The target was a small, largely helical protein, described simply as a phage associated protein. Its binding site lay mostly on helices, where aromatic and aliphatic side chains sat among charged ones, most of them acidic.

Target sequence: MNYIHFFSVELPDFMARNNQVAQTLGFGSERYWFWTVDAIAEICKKYHDDELVVKQFGLLFEWLEKQAEGVAQ

Starting design, an 82-residue minibinder: SKKTLDEEIEELKEKYKDHPKELEEALKKIEKMRKEKKKEKKILKKKHGDSNEKLIDEMFDRAAMRMYRKIVRAMEKKIANQ

A model of the two together, with the target as the first chain:
Amino acid sequence: MNYIHFFSVELPDFMARNNQVAQTLGFGSERYWFWTVDAIAEICKKYHDDELVVKQFGLLFEWLEKQAEGVAQ
Amino acid sequence: SKKTLDEEIEELKEKYKDHPKELEEALKKIEKMRKEKKKEKKILKKKHGDSNEKLIDEMFDRAAMRMYRKIVRAMEKKIANQ
Repeated sequence: MNYIHFFSVELPDFMARNNQVAQTLGFGSERYWFWTVDAIAEICKKYHDDELVVKQFGLLFEWLEKQAEGVAQ
Repeated sequence: SKKTLDEEIEELKEKYKDHPKELEEALKKIEKMRKEKKKEKKILKKKHGDSNEKLIDEMFDRAAMRMYRKIVRAMEKKIANQ
């Protein structure tokens, strides 16, 4: 498992795509969450459900949910 | 300690039993939402196979709770405007 590649390339690339989807679909919209879950599942599958990768995305997903709750401005 | 969506719905029914029309409308939206999330979950489980089942289940449970809260807030706002 190449964790350096995961944290330095895969995760930043996910965040870039996630930001674009948020702009296109609206941050916190249900279509945004569908795409976010789909993208996370694809990466977890690519890394064979590696425990660190799955837990990292679990924490990130929770963070994104909290940000979306706070943005109801 | 965290409440399930079924537990939240039972509390909602008791809390707003004096507003049966608005409650009925919200419950219909909640049921429709749950059917849609179940369909979306099935699509992703088919696409990604069994290896992501728990992850997908957890994330869709969270999505259902988010939508529930939005539906309840809309109902409460309608009641408050009476």

Every structure and binding outcome described here was computed, and none was measured.

At the start, the binder's second helix laid Glu40, Leu44, Lys47 and His48 along target Phe34, Val37, Asp38, Ala41 and Glu42. Its third helix ran from Asn52, beside target Ala41, through Met59, on target Val37, Ile40 and Phe61, to Arg66, by target Trp33 and Glu65. Each mutant was made from the best design so far, the incumbent, and compared with it.

In the presence of glutamate 36 to serine and asparagine 52 to glutamine, predicted binding appeared enhanced. Glu36, in the binder's second helix, had no steady partner, whereas serine formed a hydrogen bond to target Glu30. Binder Asn52 had rested on target Ala41 and bonded to its backbone. Glutamine, one carbon longer, instead lay against target Lys45 and hydrogen-bonded to Asp49. Either new pairing could have helped, and both replacements were carried forward.

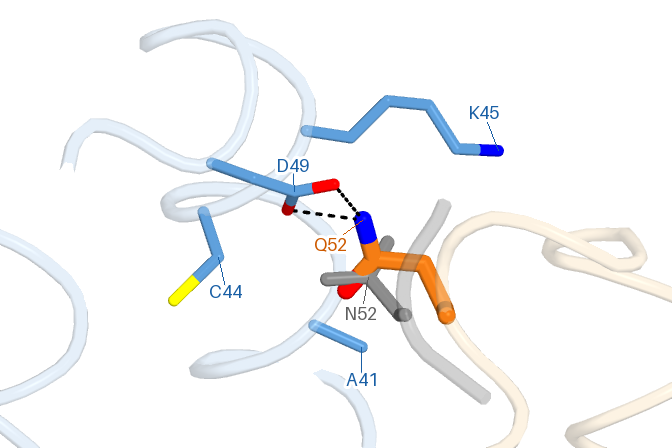
Asparagine 52 to glutamine, with the old side chain in gray, the new one in orange, and target Ala41, Cys44, Lys45 and Asp49 in blue. The close-ups each come from a single predicted structure, whose polar contacts are dashed; a bond that most other predictions lack is treated as absent in the text.

Carrying arginine 66 to leucine, the modelled complex appeared more stable than the incumbent. In the incumbent, this third-helix arginine lay against target Glu65 and Glu69 without a salt bridge. Leucine kept both neighbors and added target Trp33, while binder Ala63 also reached Trp33 and binder Phe60 met target Phe34. A nonpolar side chain beside the tryptophan ring was probably worth more than a loosely paired charge. Leu66 was kept.

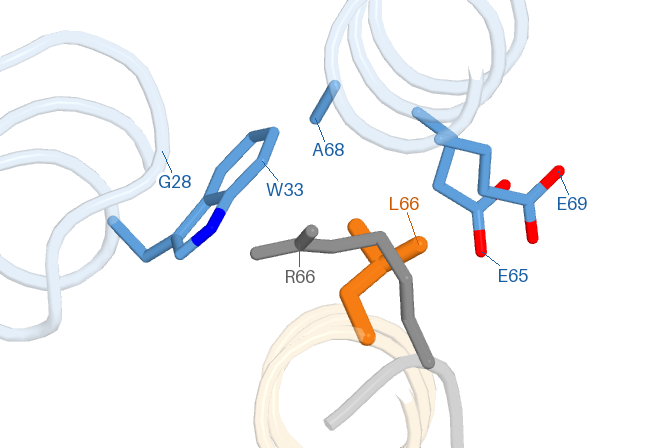
Arginine 66 to leucine, beside target Trp33, Glu65 and Glu69.

Applied together, glutamate 40 to isoleucine and methionine 67 to isoleucine were predicted to be strongly detrimental to binding. Binder Ile40 stayed on target Phe34 and removed a negative charge from beside target Glu30, while binder Ile67 kept its contact with Glu30 and added Trp33. These local changes looked harmless and do not explain so large a loss. Farther away, however, binder Leu44 left target Val37 and binder Leu55 left target Ile40, possibly reflecting a poorer overall fit. Neither replacement could be blamed separately, and both were dropped.

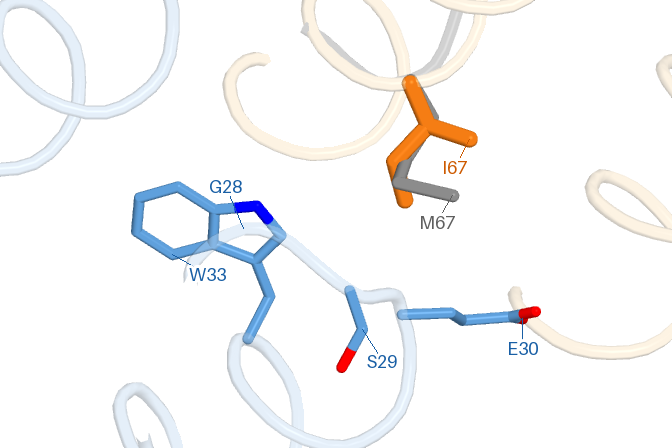
Methionine 67 to isoleucine, beside target Ser29, Glu30 and Trp33.

The computed effect of leucine 44 to tyrosine with glutamine 52 to aspartate was severely detrimental. Binder Leu44 had fitted among target Phe34, Val37 and Asp38, and binder Gln52 had bonded to target Asp49. The mutant could not be placed reliably on the target, so there were no new contacts to read. Tyrosine might have crowded its site, and aspartate might have been repelled by Asp49, but this pair could not distinguish the two. The incumbent stood.

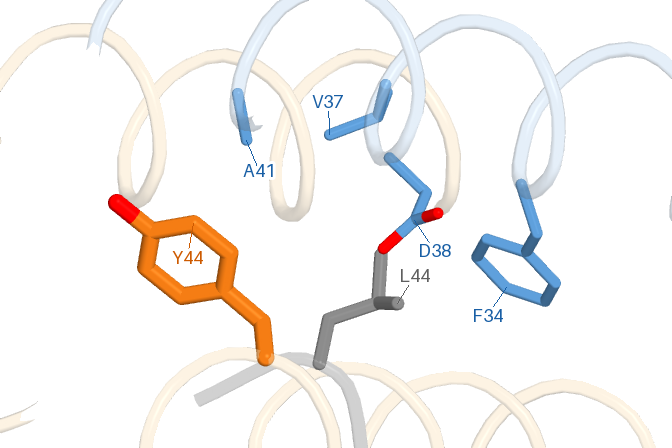
Leucine 44 to tyrosine, with target Phe34, Val37, Asp38 and Ala41.

The predicted effect of arginine 62 to glutamine, judged against the incumbent, was neutral. From the third helix, arginine had touched target Phe61 and Glu62 and formed a salt bridge with Glu65. Glutamine retained only the contact with Phe61. The salt bridge therefore seemed to contribute little, as often happens where water competes for the charges. Arg62 stayed.

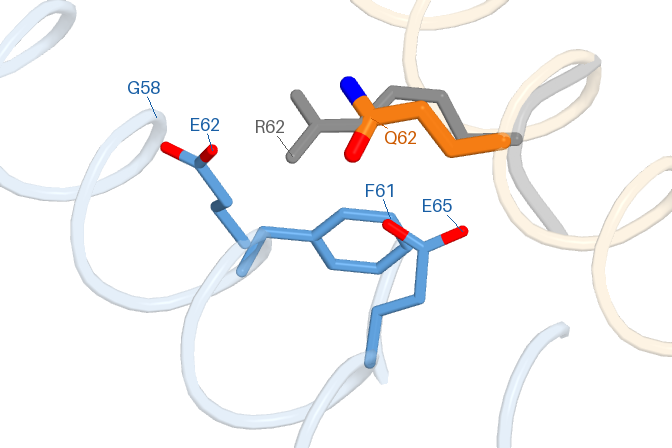
Arginine 62 to glutamine, near target Phe61, Glu62 and Glu65.

In the presence of leucine 44 to tyrosine alone, predicted binding appeared greatly diminished. Leucine's packing against target Phe34, Val37 and Asp38 again gave way to a complex with no dependable arrangement. A rigid ring with a polar tip was probably a poor fit for this space. Tyrosine was thus sufficient to account for the earlier paired loss, leaving the effect of aspartate at binder position 52 unknown. Leu44 was retained.

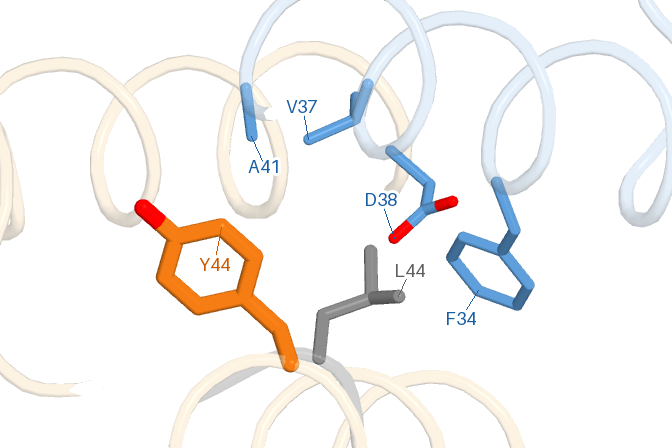
Leucine 44 to tyrosine as a single replacement, with target Phe34, Val37, Asp38 and Ala41.

Carrying arginine 73 to lysine, the modelled complex appeared about as stable as the incumbent. The arginine, late in the binder's third helix, had leaned on the target's terminal residue, Gln73. Lysine preserved the charge but made no lasting contact, suggesting that this peripheral interaction mattered little. The replacement was not adopted.

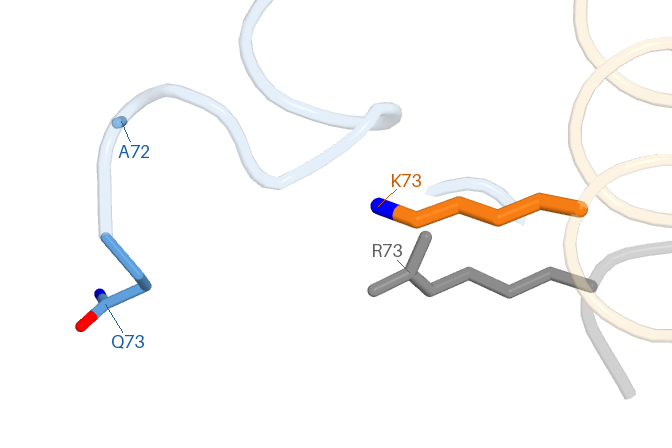
Arginine 73 to lysine, near target Ala72 and Gln73.

Applied to this binder, methionine 67 to arginine was predicted to be neutral for binding. Methionine had rested against target Glu30, and arginine only grazed it. Opposite charges were now close but formed no salt bridge, which may be why nothing was gained. Met67 remained.

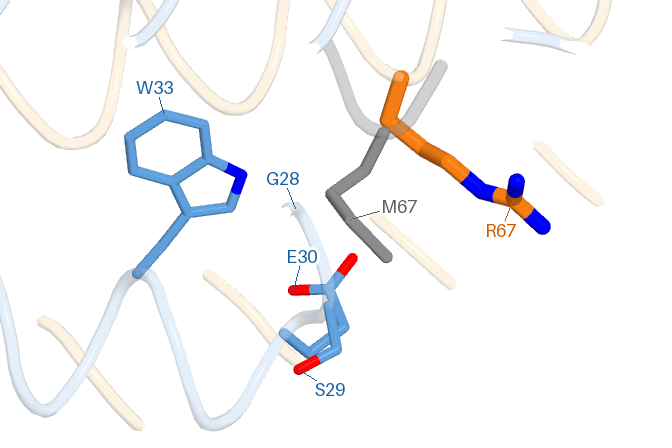
Methionine 67 to arginine, beside target Ser29, Glu30 and Trp33.

The effect of glutamine 52 to tryptophan with arginine 73 to valine on predicted binding was highly unfavorable. The original side chains had reached opposite ends of the site, Gln52 at target Lys45 and Asp49, and Arg73 at target Gln73. No trustworthy binding geometry emerged for the mutant. Since the Gln73 contact had already seemed dispensable, the bulky tryptophan was the likelier cause, although valine could not be cleared. Both were discarded.

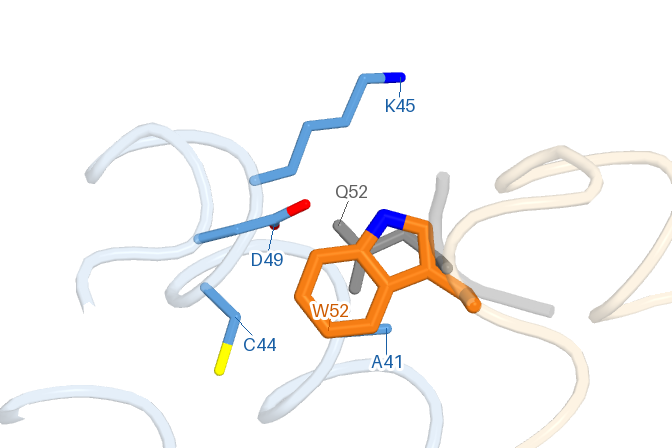
Glutamine 52 to tryptophan, with target Ala41, Cys44, Lys45 and Asp49.

Judged against the incumbent, the computed effect of leucine 44 to methionine was neutral. Methionine covered the same target residues, Phe34, Val37 and Asp38. Set beside the tyrosine result, this suggested that the position accepted a nonpolar chain of roughly leucine's volume much more readily than a larger ring. With no advantage to the change, leucine stayed.

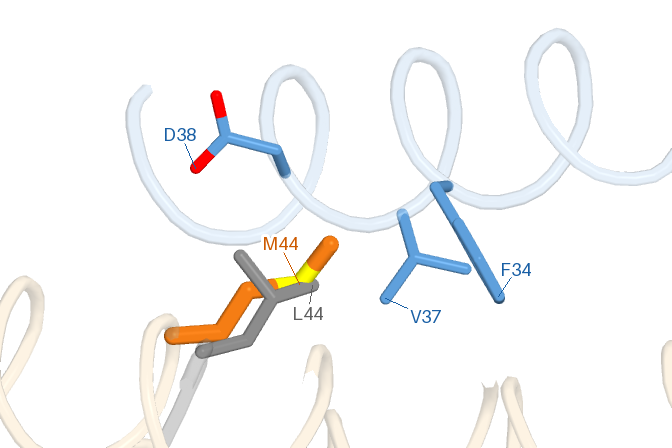
Leucine 44 to methionine, beside target Phe34, Val37 and Asp38.

In the presence of glutamine 52 to tyrosine, modelled binding appeared sharply diminished. Where glutamine had bridged target Lys45 and Asp49, tyrosine left the binder without a convincing placement. This single replacement strengthened the suspicion that a large aromatic side chain did not suit that polar end of the site. The incumbent was unchanged.

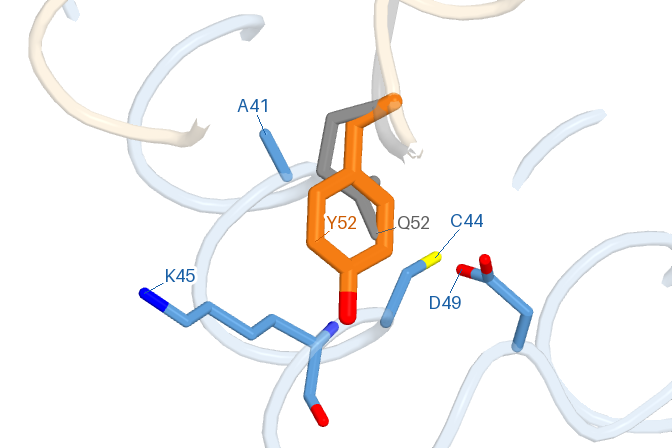
Glutamine 52 to tyrosine, with target Ala41, Cys44, Lys45 and Asp49.

Carrying isoleucine 56 to methionine, the predicted complex appeared as stable as the incumbent. This third-helix isoleucine had only brushed target Val37 and Ala41, and the longer methionine settled against both. Among other shifts, however, binder Leu55 lost target Ile40 and Ala41, and binder Phe60 lost target Phe34. Closer packing in one place may have been paid for in others, and Ile56 was retained.

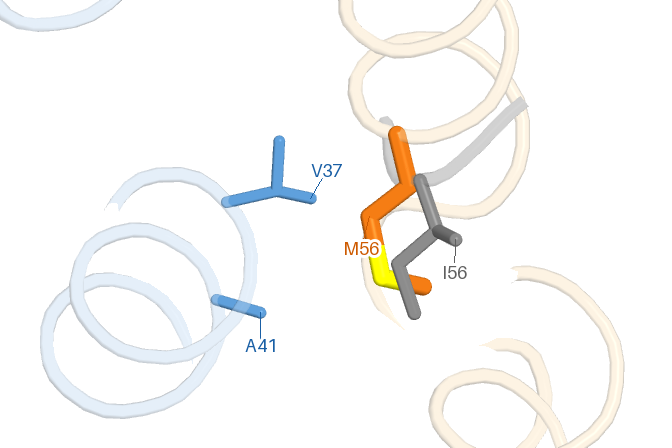
Isoleucine 56 to methionine, near target Val37 and Ala41.

Applied to the incumbent, glutamine 52 to histidine was predicted to be detrimental to binding. Histidine still lay on target Lys45 and hydrogen-bonded to Asp49, and it even added a bond to the Lys45 backbone, so its own contacts did not explain the decline. Binder Leu55 did lose target Ile40, perhaps a cost of accommodating the ring. The penalty was milder than with the larger tyrosine, consistent with a preference for a slim, flexible side chain. Gln52 stayed.

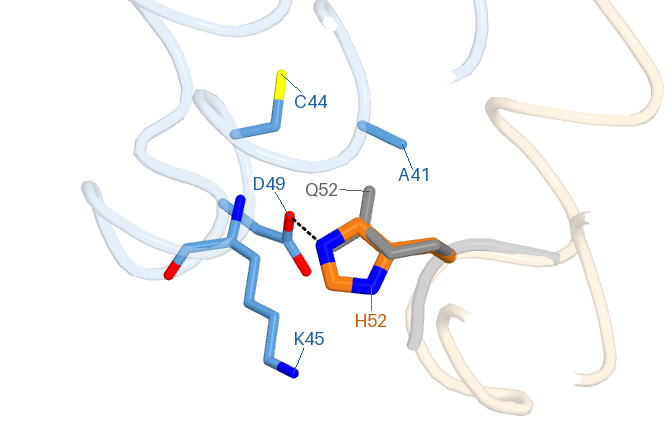
Glutamine 52 to histidine, with target Ala41, Cys44, Lys45 and Asp49.

The effect of phenylalanine 60 to methionine on predicted binding was strongly favorable. Both side chains reached from the third helix to target Phe34 and Val37, so the identity of the partners did not explain the gain. The surroundings shifted: binder Ser36 met target Phe34, binder His48 gained a backbone hydrogen bond with target Lys45, and binder Glu40 no longer sat close to the like charge of target Glu30. Meanwhile, binder Leu44 and Leu55 lost target Phe34 and Ile40, respectively. Flexible methionine plausibly let the helices seat more comfortably than the rigid ring had. This mutant became the incumbent.

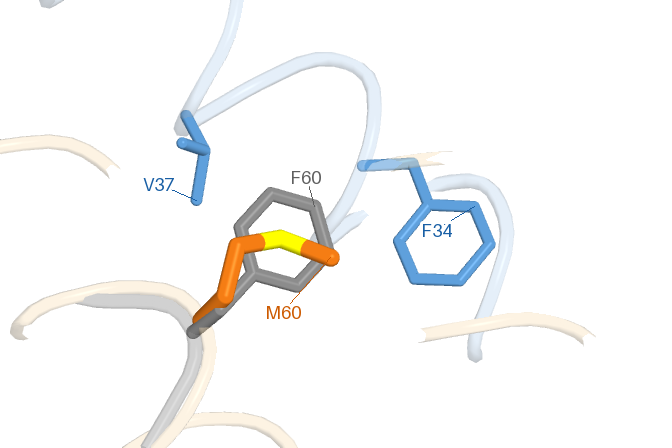
Phenylalanine 60 to methionine, beside target Phe34 and Val37.

The modelled effect of serine 51 to threonine, judged against the new incumbent, was neutral. At the beginning of the third helix, both small hydroxyl-bearing side chains only skimmed target Asp49. The extra methyl group found no new partner, and serine was retained.

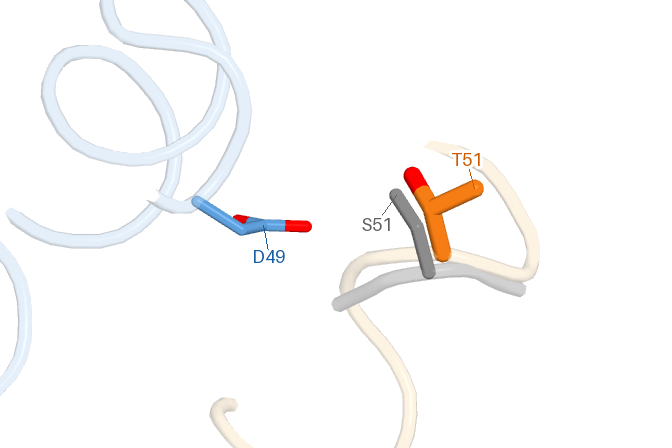
Serine 51 to threonine, near target Asp49.

In the presence of methionine 33 to glutamate, predicted binding appeared unaffected. Methionine, in the second helix, had made only glancing contact with target Glu30. Glutamate put a negative charge near that acid, and binder Glu40 also moved back toward it. Repulsion at this edge seemed to cost little, which cautioned against crediting the preceding gain at position 60 to charge relief alone. Met33 stayed.

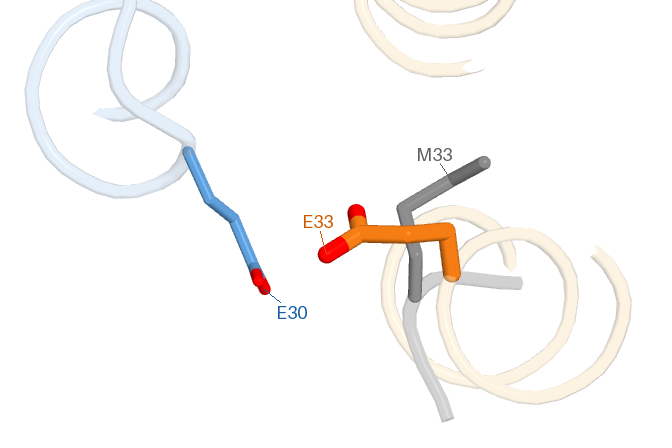
Methionine 33 to glutamate, near target Glu30.

Carrying lysine 37 to phenylalanine, the computed complex appeared more stable than the incumbent. The second-helix lysine had scarcely reached target Phe34, whereas phenylalanine lay against both Phe34 and Glu30. Elsewhere, binder His48 bonded to the backbone of target Asp38, binder Gln52 met target Ala41, and binder Leu55 regained target Ile40. Covering the target's aromatic ring with another probably buried more nonpolar surface, and the replacement was kept.

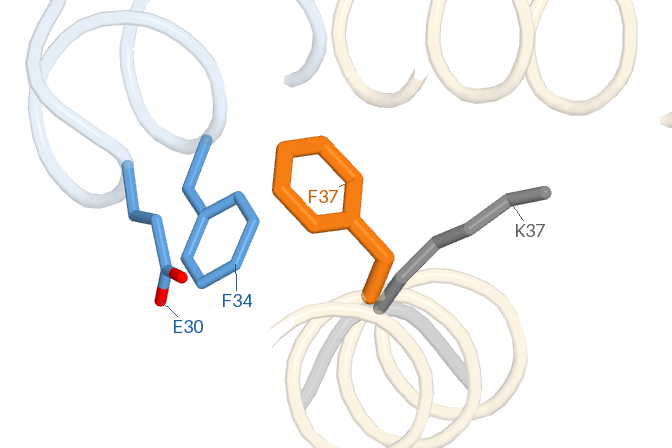
Lysine 37 to phenylalanine, beside target Glu30 and Phe34.

That mutant was the best design overall and was predicted to bind far better than the start. It carried glutamate 36 to serine, lysine 37 to phenylalanine, asparagine 52 to glutamine, phenylalanine 60 to methionine and arginine 66 to leucine, and its interface was modelled with confidence.

Final sequence: SKKTLDEEIEELKEKYKDHPKELEEALKKIEKMRKSFKKEKKILKKKHGDSQEKLIDEMMDRAAMLMYRKIVRAMEKKIANQ

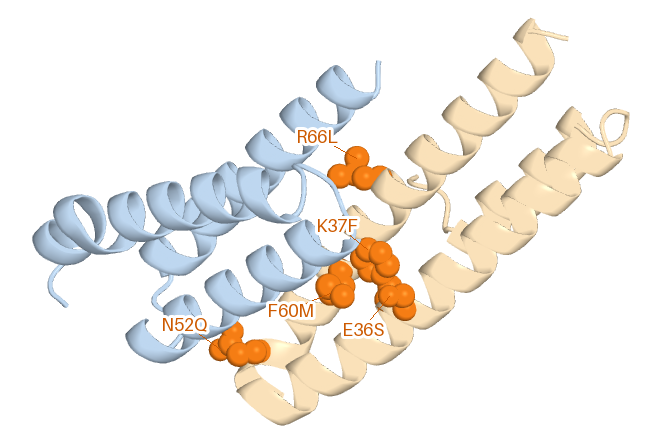
The whole final complex, with the target in pale blue, the binder in pale orange, and side chains that differ from the start as orange spheres.

For this target, the predictions favored a nonpolar core of aliphatic side chains. Binder Leu44, Leu55, Ile56, Met59 and Met60 covered target Phe34, Val37, Ile40, Ala41 and Phe61. Methionine was much preferred to phenylalanine at binder position 60 and was tolerated at 44 and 56. Extending the nonpolar cover was also favored, with binder Phe37 on target Phe34 and binder Leu66 on target Trp33. Around that core, binder Lys47 and His48 paired with target Asp38, though neither was varied. Binder Gln52 and Ser36, favored as a pair, offered neutral hydrogen bonds to target Asp49 and Glu30. The single replacements at binder positions 33, 51, 62, 67 and 73 made little difference.

The predictions argued against tyrosine at binder position 44, ring-shaped side chains at 52, and the combination of isoleucines at 40 and 67. Overall, they favored an aromatic ring where it could cover target Phe34 from the edge, and more adaptable side chains within the interface.